Designing a minibinder against CheD

How does a small protein grip a surface made mostly of loops? This site on the probable chemoreceptor glutamine deamidase CheD, from Erysipelotrichaceae, mixes hydrophobic side chains, charges and exposed backbone. A partner has to cover the greasy parts while satisfying the polar groups it buries. Every structure and binding effect described here comes from computation, and none from measurement.

The target sequence: MKEVVARPGELVIAQQDGIITSYALGSSLGICLYDKEKRVGGYVNSILPENPGAQQNAKYVGDAVMMLYHAMQRYAVHDHQLYAKIIGGAKLFLLPDEDRSKEVGRANIQAAYAALTRLHIPIEGEDVGDMYGRTLHFHIETGIVYIETGNRYVYHI

The starting binder, 65 residues long: MKKEELKKVKKDLKKFSPELYEKFKDVDEDEMDIFPYKDALVVELDYGDKSLFVLYKNGKILNIL

Structure prediction before any mutation:
């Protein structure tokens, strides 16, 4: 069983009995794509919703979804249905004068919905929003994502 | 941002969250990256395998991402 830690903006692909681990998701959004037939999964932890520049960067949710989609295609999954799971997008801190229209977590979630819908990739599970951080373990063999919170609760989607 | 401004971000982090400051206080300003987000900046601090992203505007921390 091989575990790989995905850092923010790092695209990770794993197969078969691989496990992708992503730590301490706050307002960032973990995006999992999974091919159930090939048992191949892709993951990125993205920080910001939209890339203002011209060059692709997986730190941005929209770019990350596209990059994951194309990376998964290299595993000969063209005719296979991909499924998504999204985790994170929390609001951990509030400031008295904060402009809520700039809430990054919500913007990240919305960007993921838009991108996944455009690619016709159904979201099979989600654990998003709220006010707590998450750590996740994406098990490729089963497609199950295990989630830990600050009180060491472990559950899955 | 200049090096002095990045040092101020770390100082502001200490006031905002002493716990987060303790984890990232030794990050060299040369290892801090900056990304635009609307009318604010996101400052990335990397230390080992840990990353912190700070939303910063008008000389203060708005949020931790």

Each step makes two mutations in the reference, the best binder so far, and is compared with it.

Step 1. The binder's Phe53, in its third strand, rests against target Pro8, Ile47 and Lys59, while Lys23, in its second helix, has no steady contact. Can asparagine in place of Phe53, with glutamate in place of Lys23, be regarded as beneficial? Result: Yes, it is predicted to be beneficial, and becomes the reference. Asn53 keeps only Ile47, and Glu23 stays out of contact. Binder Asn63 and Ile64 gain hydrogen bonds to target Ser27, and binder Lys50 reaches target Tyr23, though binder Tyr37 and Val42 lose some packing. Removing the ring may let the last strand settle against the target, but neither mutation is tested alone.

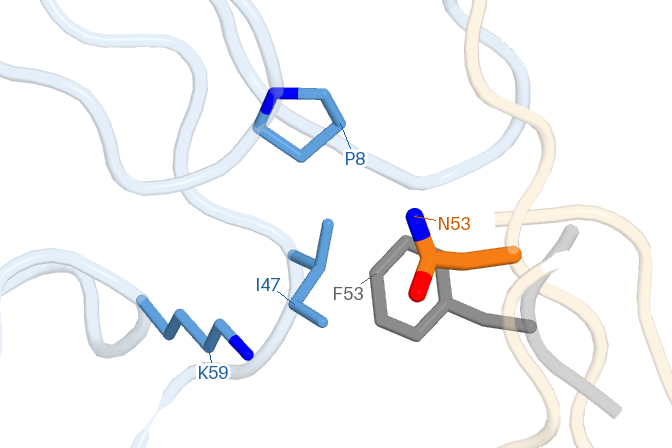
Asparagine in place of Phe53 near target Pro8, Ile47 and Lys59, with the old side chain gray, the new one orange and target residues blue. These views use one predicted model apiece and draw its polar contacts as dashes; some don't hold up in repeat predictions, and the text doesn't count them.

Step 2. Binder Leu55, in the third strand, grazes target Val104. Ile64, in the fourth, lies against target Leu92 and bonds backbone to backbone with Ser27. Is tyrosine in place of Leu55, with valine in place of Ile64, a gain, a loss or neutral? Result: A large predicted loss. No reliable bound arrangement emerges. Tyrosine may crowd the interface, or the shorter valine may cover Leu92 poorly.

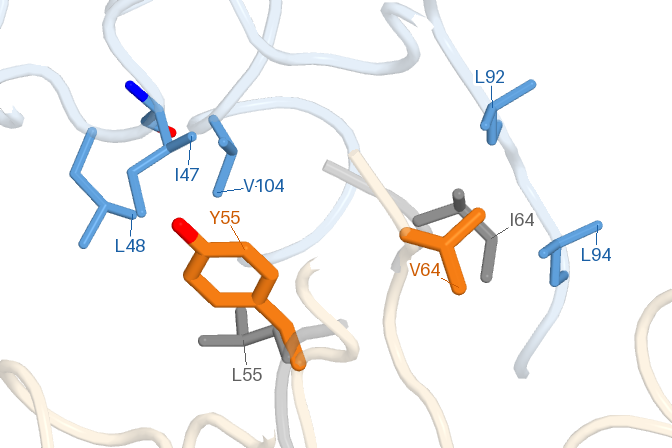
Tyrosine in place of Leu55 and valine in place of Ile64, overlaid on the reference near target Leu48, Leu92 and Val104.

Step 3. Binder Glu44, in the second strand, brushes target Lys59, and Asn63, in the fourth, hydrogen-bonds to target Ser27. Would you expect proline in place of Glu44, with phenylalanine in place of Asn63, to help? Result: No, it should greatly hinder engagement. The model cannot place the binder with confidence. Proline lacks the backbone NH used in strand pairing, and phenylalanine cannot supply asparagine's side-chain hydrogen bond, so either could be responsible.

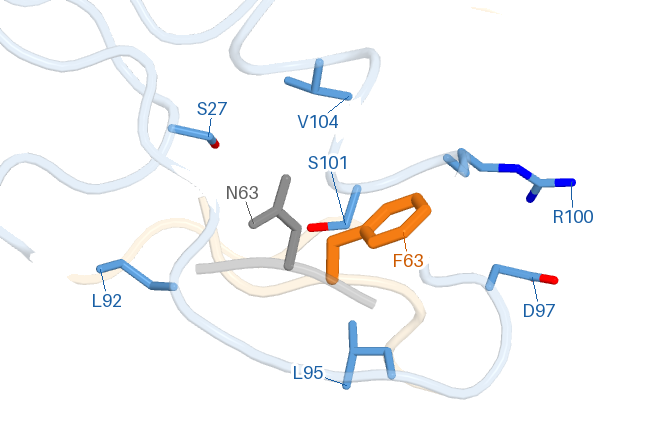
Phenylalanine in place of Asn63, near target Ser27, Leu92 and Leu95.

Step 4. Binder Phe35, in the first strand, touches target Leu48, and Lys50, in the third, leans on target Tyr23. Consider leucine in place of Phe35 and glutamate in place of Lys50. Do they raise, lower or preserve binding? Result: They roughly preserve predicted binding, and the reference stays. Leu35 still meets Leu48, while Glu50 only skims Tyr23 and Ala24. The binder shifts, giving up hydrogen bonds to target Gly26 and Ser27, but its Asp33 pairs with target Lys59 and its Tyr37 packs more widely. These changes may cancel.

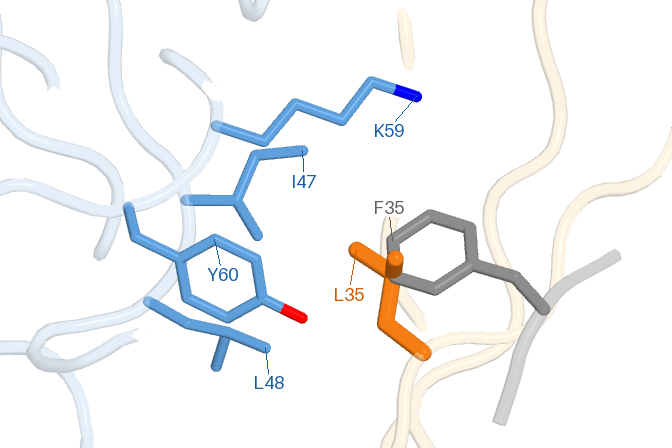
Leucine in place of Phe35, near target Ile47, Leu48, Lys59 and Tyr60.

Step 5. Binder Tyr37, in the first strand, sits against target Leu48, and Asp49, in a loop, lightly touches target Val5 and Arg7. Can arginine in place of Tyr37, with asparagine in place of Asp49, be considered beneficial? Result: No, it is predicted to be detrimental. Arg37 keeps the Leu48 contact and Asn49 settles on Val5. A flexible, charged chain may suit Leu48 less well than a ring, and asparagine gives up any attraction to Arg7.

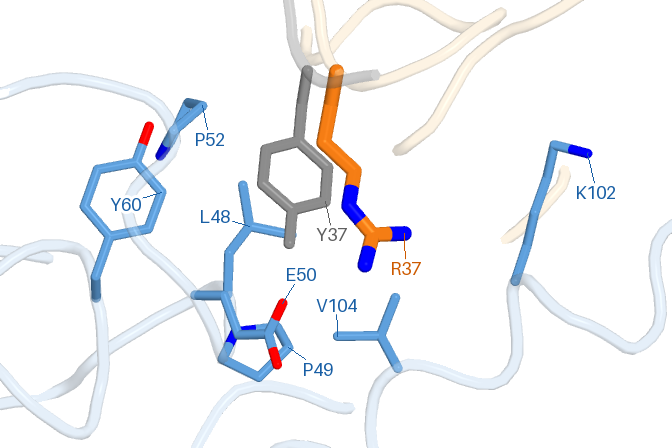
Arginine in place of Tyr37, near target Leu48, Pro49, Glu50 and Tyr60.

Step 6. Binder Leu55 still grazes target Val104, and Ile64 engages target Ser27 and Leu92. Label isoleucine in place of Leu55, with valine in place of Ile64, as gain, loss or neutral. Result: Loss, and a large one in the prediction, with no dependable complex. Since a much milder change at 55 fares like step 2, suspicion falls on the shared valine, although position 55 may simply need leucine's shape.

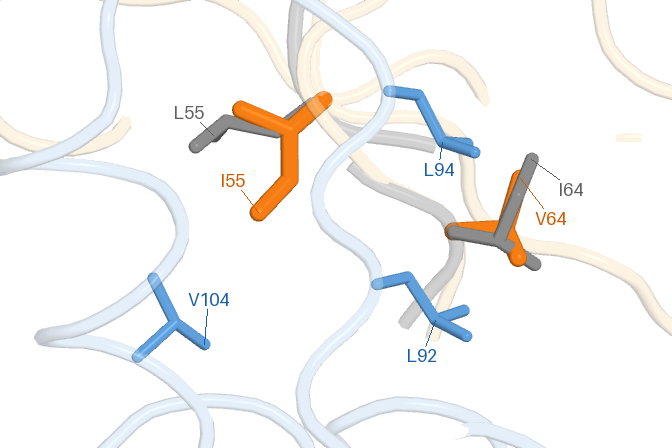
Isoleucine in place of Leu55 and valine in place of Ile64, overlaid on the reference near target Leu92, Leu94 and Val104.

Step 7. Binder Tyr37 contacts target Leu48, and Lys50 contacts target Tyr23. Would you expect isoleucine in place of Tyr37, with aspartate in place of Lys50, to help? Result: No, it should hinder engagement severely. The binder's placement becomes uncertain. Charge reversal at 50 is tolerated in step 4, so the likelier causes are aspartate's short reach or the missing ring at 37.

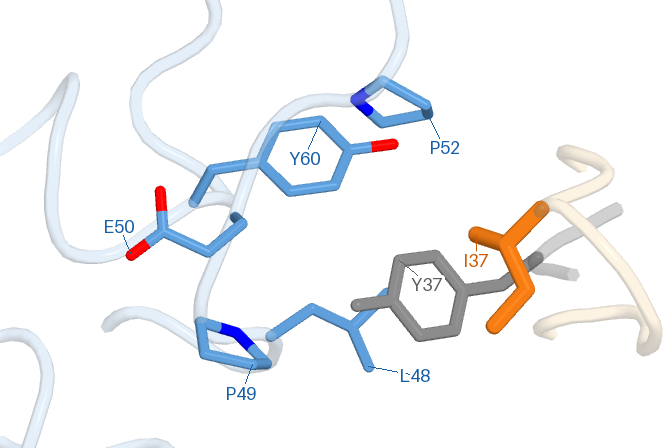
Isoleucine in place of Tyr37, near target Leu48, Pro49 and Tyr60.

Step 8. Binder Phe16, in the first helix, lies against target Leu94, and Tyr37 against target Leu48. Consider tyrosine in place of Phe16 and methionine in place of Tyr37. Is binding raised, lowered or preserved? Result: Predicted binding is sharply lowered, and no convincing complex forms. The new hydroxyl may be unwelcome beside Leu94, or methionine may be too flexible to stand in for a flat ring.

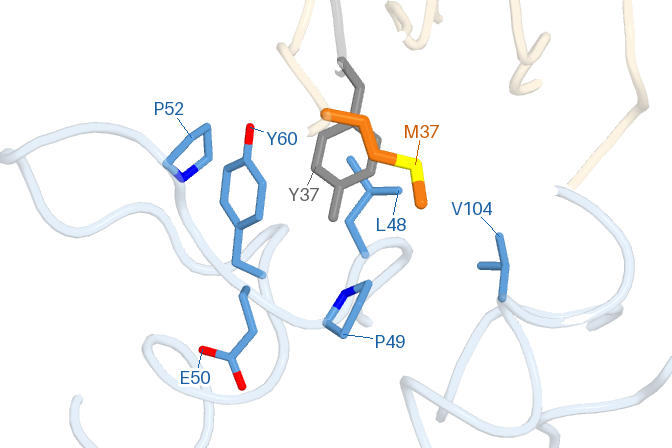
Methionine in place of Tyr37, near target Leu48, Pro49, Tyr60 and Val104.

Step 9. Binder Tyr37 meets target Leu48, while Asp49 sits at the edge of target Val5 and Arg7. Can valine in place of Tyr37, with glutamate in place of Asp49, be regarded as beneficial? Result: No, the model finds it detrimental. Val37 holds Leu48 and Glu49 rests on Val5, but binder Phe35 slips off Leu48. The charge at 49 is retained, so thinner cover of Leu48 is a plausible cause, though glutamate's length may also matter.

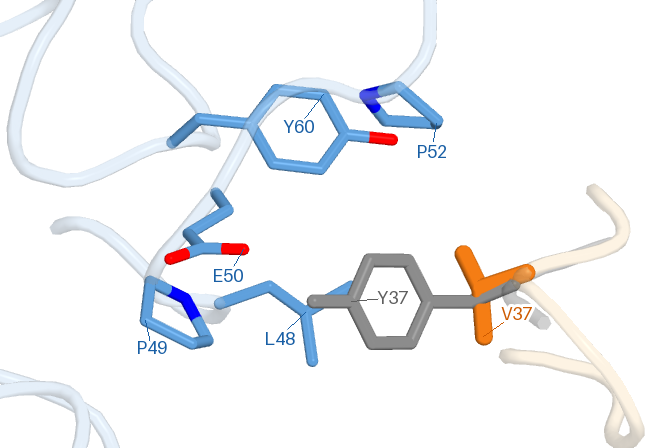
Valine in place of Tyr37, near target Leu48, Pro49 and Tyr60.

Step 10. In the binder's loops, Lys38 just reaches target Arg100, and Asp49 brushes target Val5 and Arg7. Is proline in place of Lys38, with leucine in place of Asp49, a gain, a loss or neutral? Result: A heavy predicted loss, leaving no trustworthy arrangement. Such faint contacts do not explain it. Both mutations may disturb the turns that align the binder's strands.

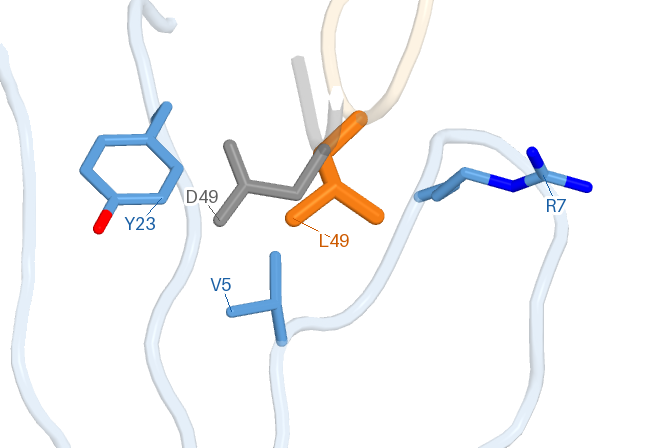
Leucine in place of Asp49, near target Val5, Arg7 and Tyr23.

Step 11. Leu65, the binder's last residue, hydrogen-bonds through its backbone to target Gly26, Ser27 and Ser28 and touches Ile47. Binder Tyr37 contacts target Leu48. Would you expect isoleucine in place of Leu65, with arginine in place of Tyr37, to help? Result: No, it should strongly hinder engagement, and the binder finds no definite position. Arg37 still allows a complex in step 5, which suggests that isoleucine, branching close to the backbone, adds to the damage.

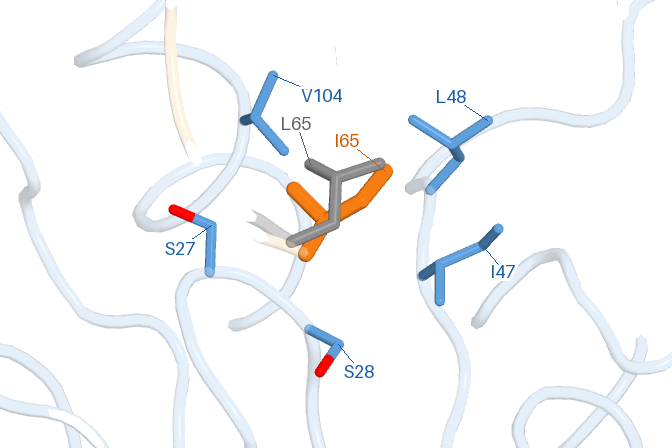
Isoleucine in place of Leu65, overlaid on the reference near target Ser27, Ser28, Ile47 and Leu48.

Step 12. Binder Asn63 bonds to target Ser27, and Leu65 holds target Gly26 to Ser28 and Ile47. Consider aspartate in place of Asn63 and alanine in place of Leu65. Do they raise, lower or preserve binding? Result: They lower predicted binding. Both new residues keep the old contacts, and binder Tyr37 adds target Pro49, so the contacts offer no clear explanation. Alanine presumably buries less surface, and aspartate may be costly to strip of water.

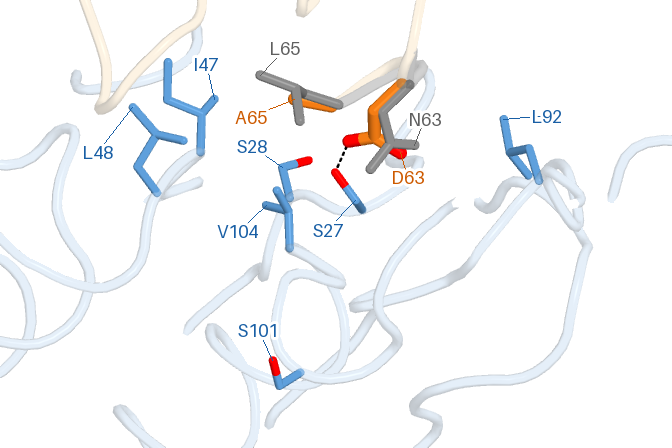
Aspartate in place of Asn63 and alanine in place of Leu65, near target Ser27, Ser28 and Ile47.

Step 13. Binder Phe35 rests on target Leu48, and Lys38 grazes target Arg100. Can valine in place of Phe35, with tryptophan in place of Lys38, be considered beneficial? Result: No, it is predicted to be highly detrimental, with no credible complex. Leucine is tolerated at 35 in step 4, but valine may be too short, or tryptophan too bulky for the loop.

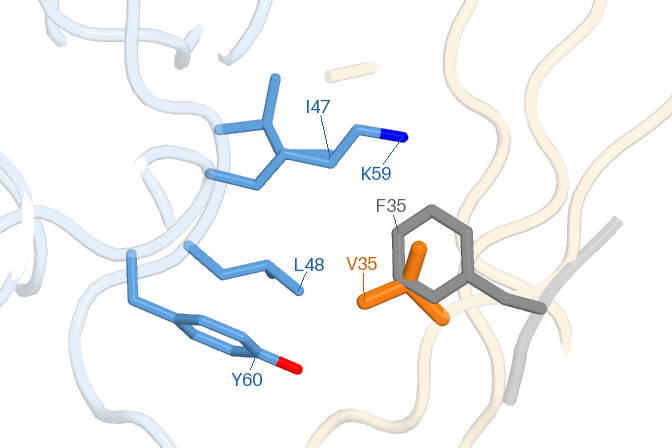
Valine in place of Phe35, near target Ile47, Leu48, Lys59 and Tyr60.

Step 14. Binder Tyr37 touches target Leu48, and Leu62, in the fourth strand, touches target Leu95. Label tryptophan in place of Tyr37, with phenylalanine in place of Leu62, as gain, loss or neutral. Result: Gain, a large one in the prediction, and this becomes the reference. Trp37 spreads across target Leu48, Pro49, Pro52, Tyr60 and Val104 and hydrogen-bonds to the backbone of Glu50. The backbone of Phe62 bonds to target Lys91. Binder Leu55 and Leu65 close on Leu48 as Phe35 leaves it. The broad indole ring, with its NH donor, seems to suit this hollow, though Phe62 may share the credit.

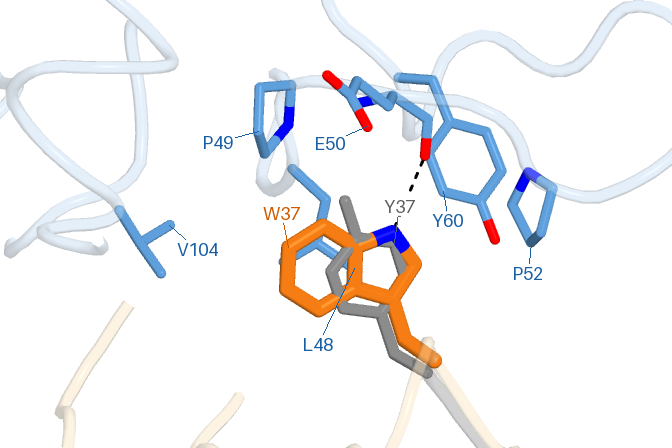
Tryptophan in place of Tyr37, among target Leu48, Pro49, Glu50, Pro52, Tyr60 and Val104.

Step 15. Binder Lys38 now forms a salt bridge with target Glu50, and binder Lys50 leans on target Tyr23. Would you expect histidine in place of Lys38, with threonine in place of Lys50, to help? Result: No, it should hinder engagement greatly. His38 hydrogen-bonds to Glu50 and touches target Pro52, while Thr50 only skims Tyr23 and nearby residues. Binder Ser51 releases target Arg7 and Pro8. Despite new packing elsewhere, losing the charge pair and lysine's reach probably loosens both ends of the interface.

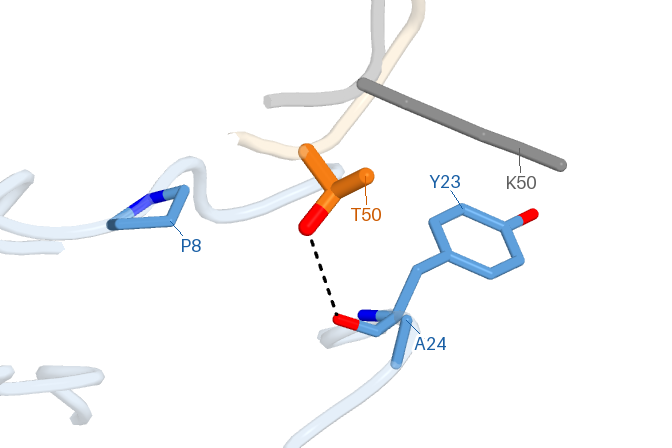
Threonine in place of Lys50, near target Pro8, Tyr23 and Ala24.

Step 16. In the binder's loops, Asp30 has no lasting contact, and Asp49 brushes target Val5 and Arg7. Consider leucine in place of Asp30 and glutamate in place of Asp49. Is binding raised, lowered or preserved? Result: Predicted binding is lowered. Leu30 stays clear of the target and Glu49 rests on Val5. Some packing appears on target Phe93 and Leu95, but binder Phe35, Ser51 and Asn53 lose their links to target Lys59, Arg7 and Ile47, respectively. Together with step 9, this suggests that glutamate unsettles the turn.

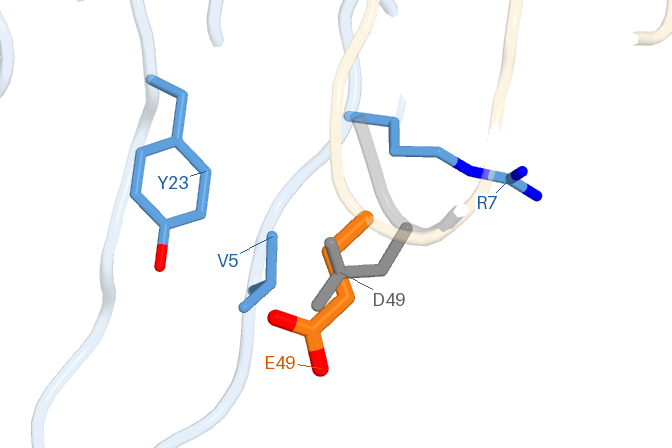
Glutamate in place of Asp49, near target Val5, Arg7 and Tyr23.

Step 17. Binder Lys38 pairs with target Glu50, and the backbone of Phe62 bonds to target Lys91. Can histidine in place of Lys38, with lysine in place of Phe62, be regarded as beneficial? Result: No, it is predicted to be strongly detrimental. His38 touches target Pro52 but loses Glu50, and Lys62 trades Lys91 for a salt bridge with target Asp97. Binder Leu55 leaves target Leu48 and Val104, and binder Ile61 leaves target Phe93. The new charge pair apparently cannot offset these losses, and His38, shared with step 15, is again suspect.

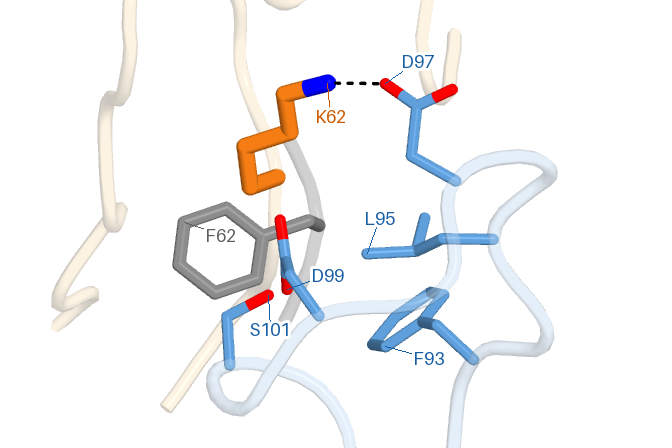
Lysine in place of Phe62, near target Phe93, Leu95 and Asp97.

The best design comes from step 14 and carries Glu23, Trp37, Asn53 and Phe62. It is predicted to bind far better than the start, with a confidently modelled interface.

The final sequence: MKKEELKKVKKDLKKFSPELYEEFKDVDEDEMDIFPWKDALVVELDYGDKSLNVLYKNGKIFNIL

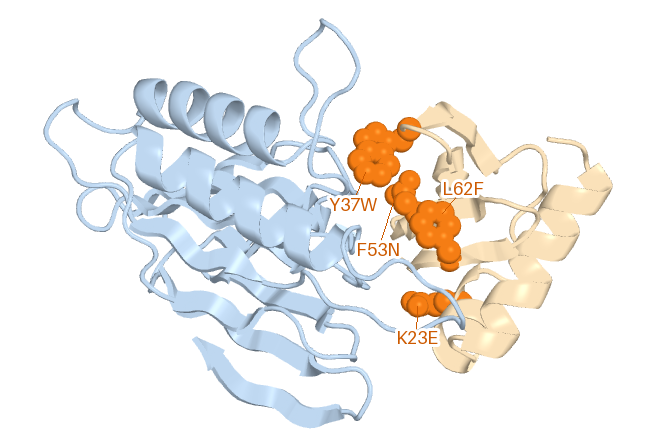
The final complex, with the target pale blue, the binder pale orange and side chains that differ from the start as orange spheres.

What does this target want from a binder? Mutations come in pairs, so preferences at single positions are inferences. The predictions favor a large aromatic with a hydrogen-bond donor at binder position 37, covering target Leu48, Pro49, Pro52, Tyr60 and Val104, with leucine at 55 alongside. They favor a final strand of Phe62, Asn63, Ile64 and Leu65 that bonds to target Lys91 and Gly26 to Ser28, while hydrophobic residues at binder 16, 61 and 64 cover target Phe93. At the edges, they favor lysine at binder 38 for target Glu50, a long side chain at 50 for target Tyr23, and the smaller asparagine at 53. Binder Asp46 and Ser51 hold target Arg7, and Asp49, in the turn between them, is best left alone.

The predictions argue against nonaromatic residues at 37, shortening or rebranching the side chains at 64 and 65, giving up the charge at 38, and placing proline in or beside the strands.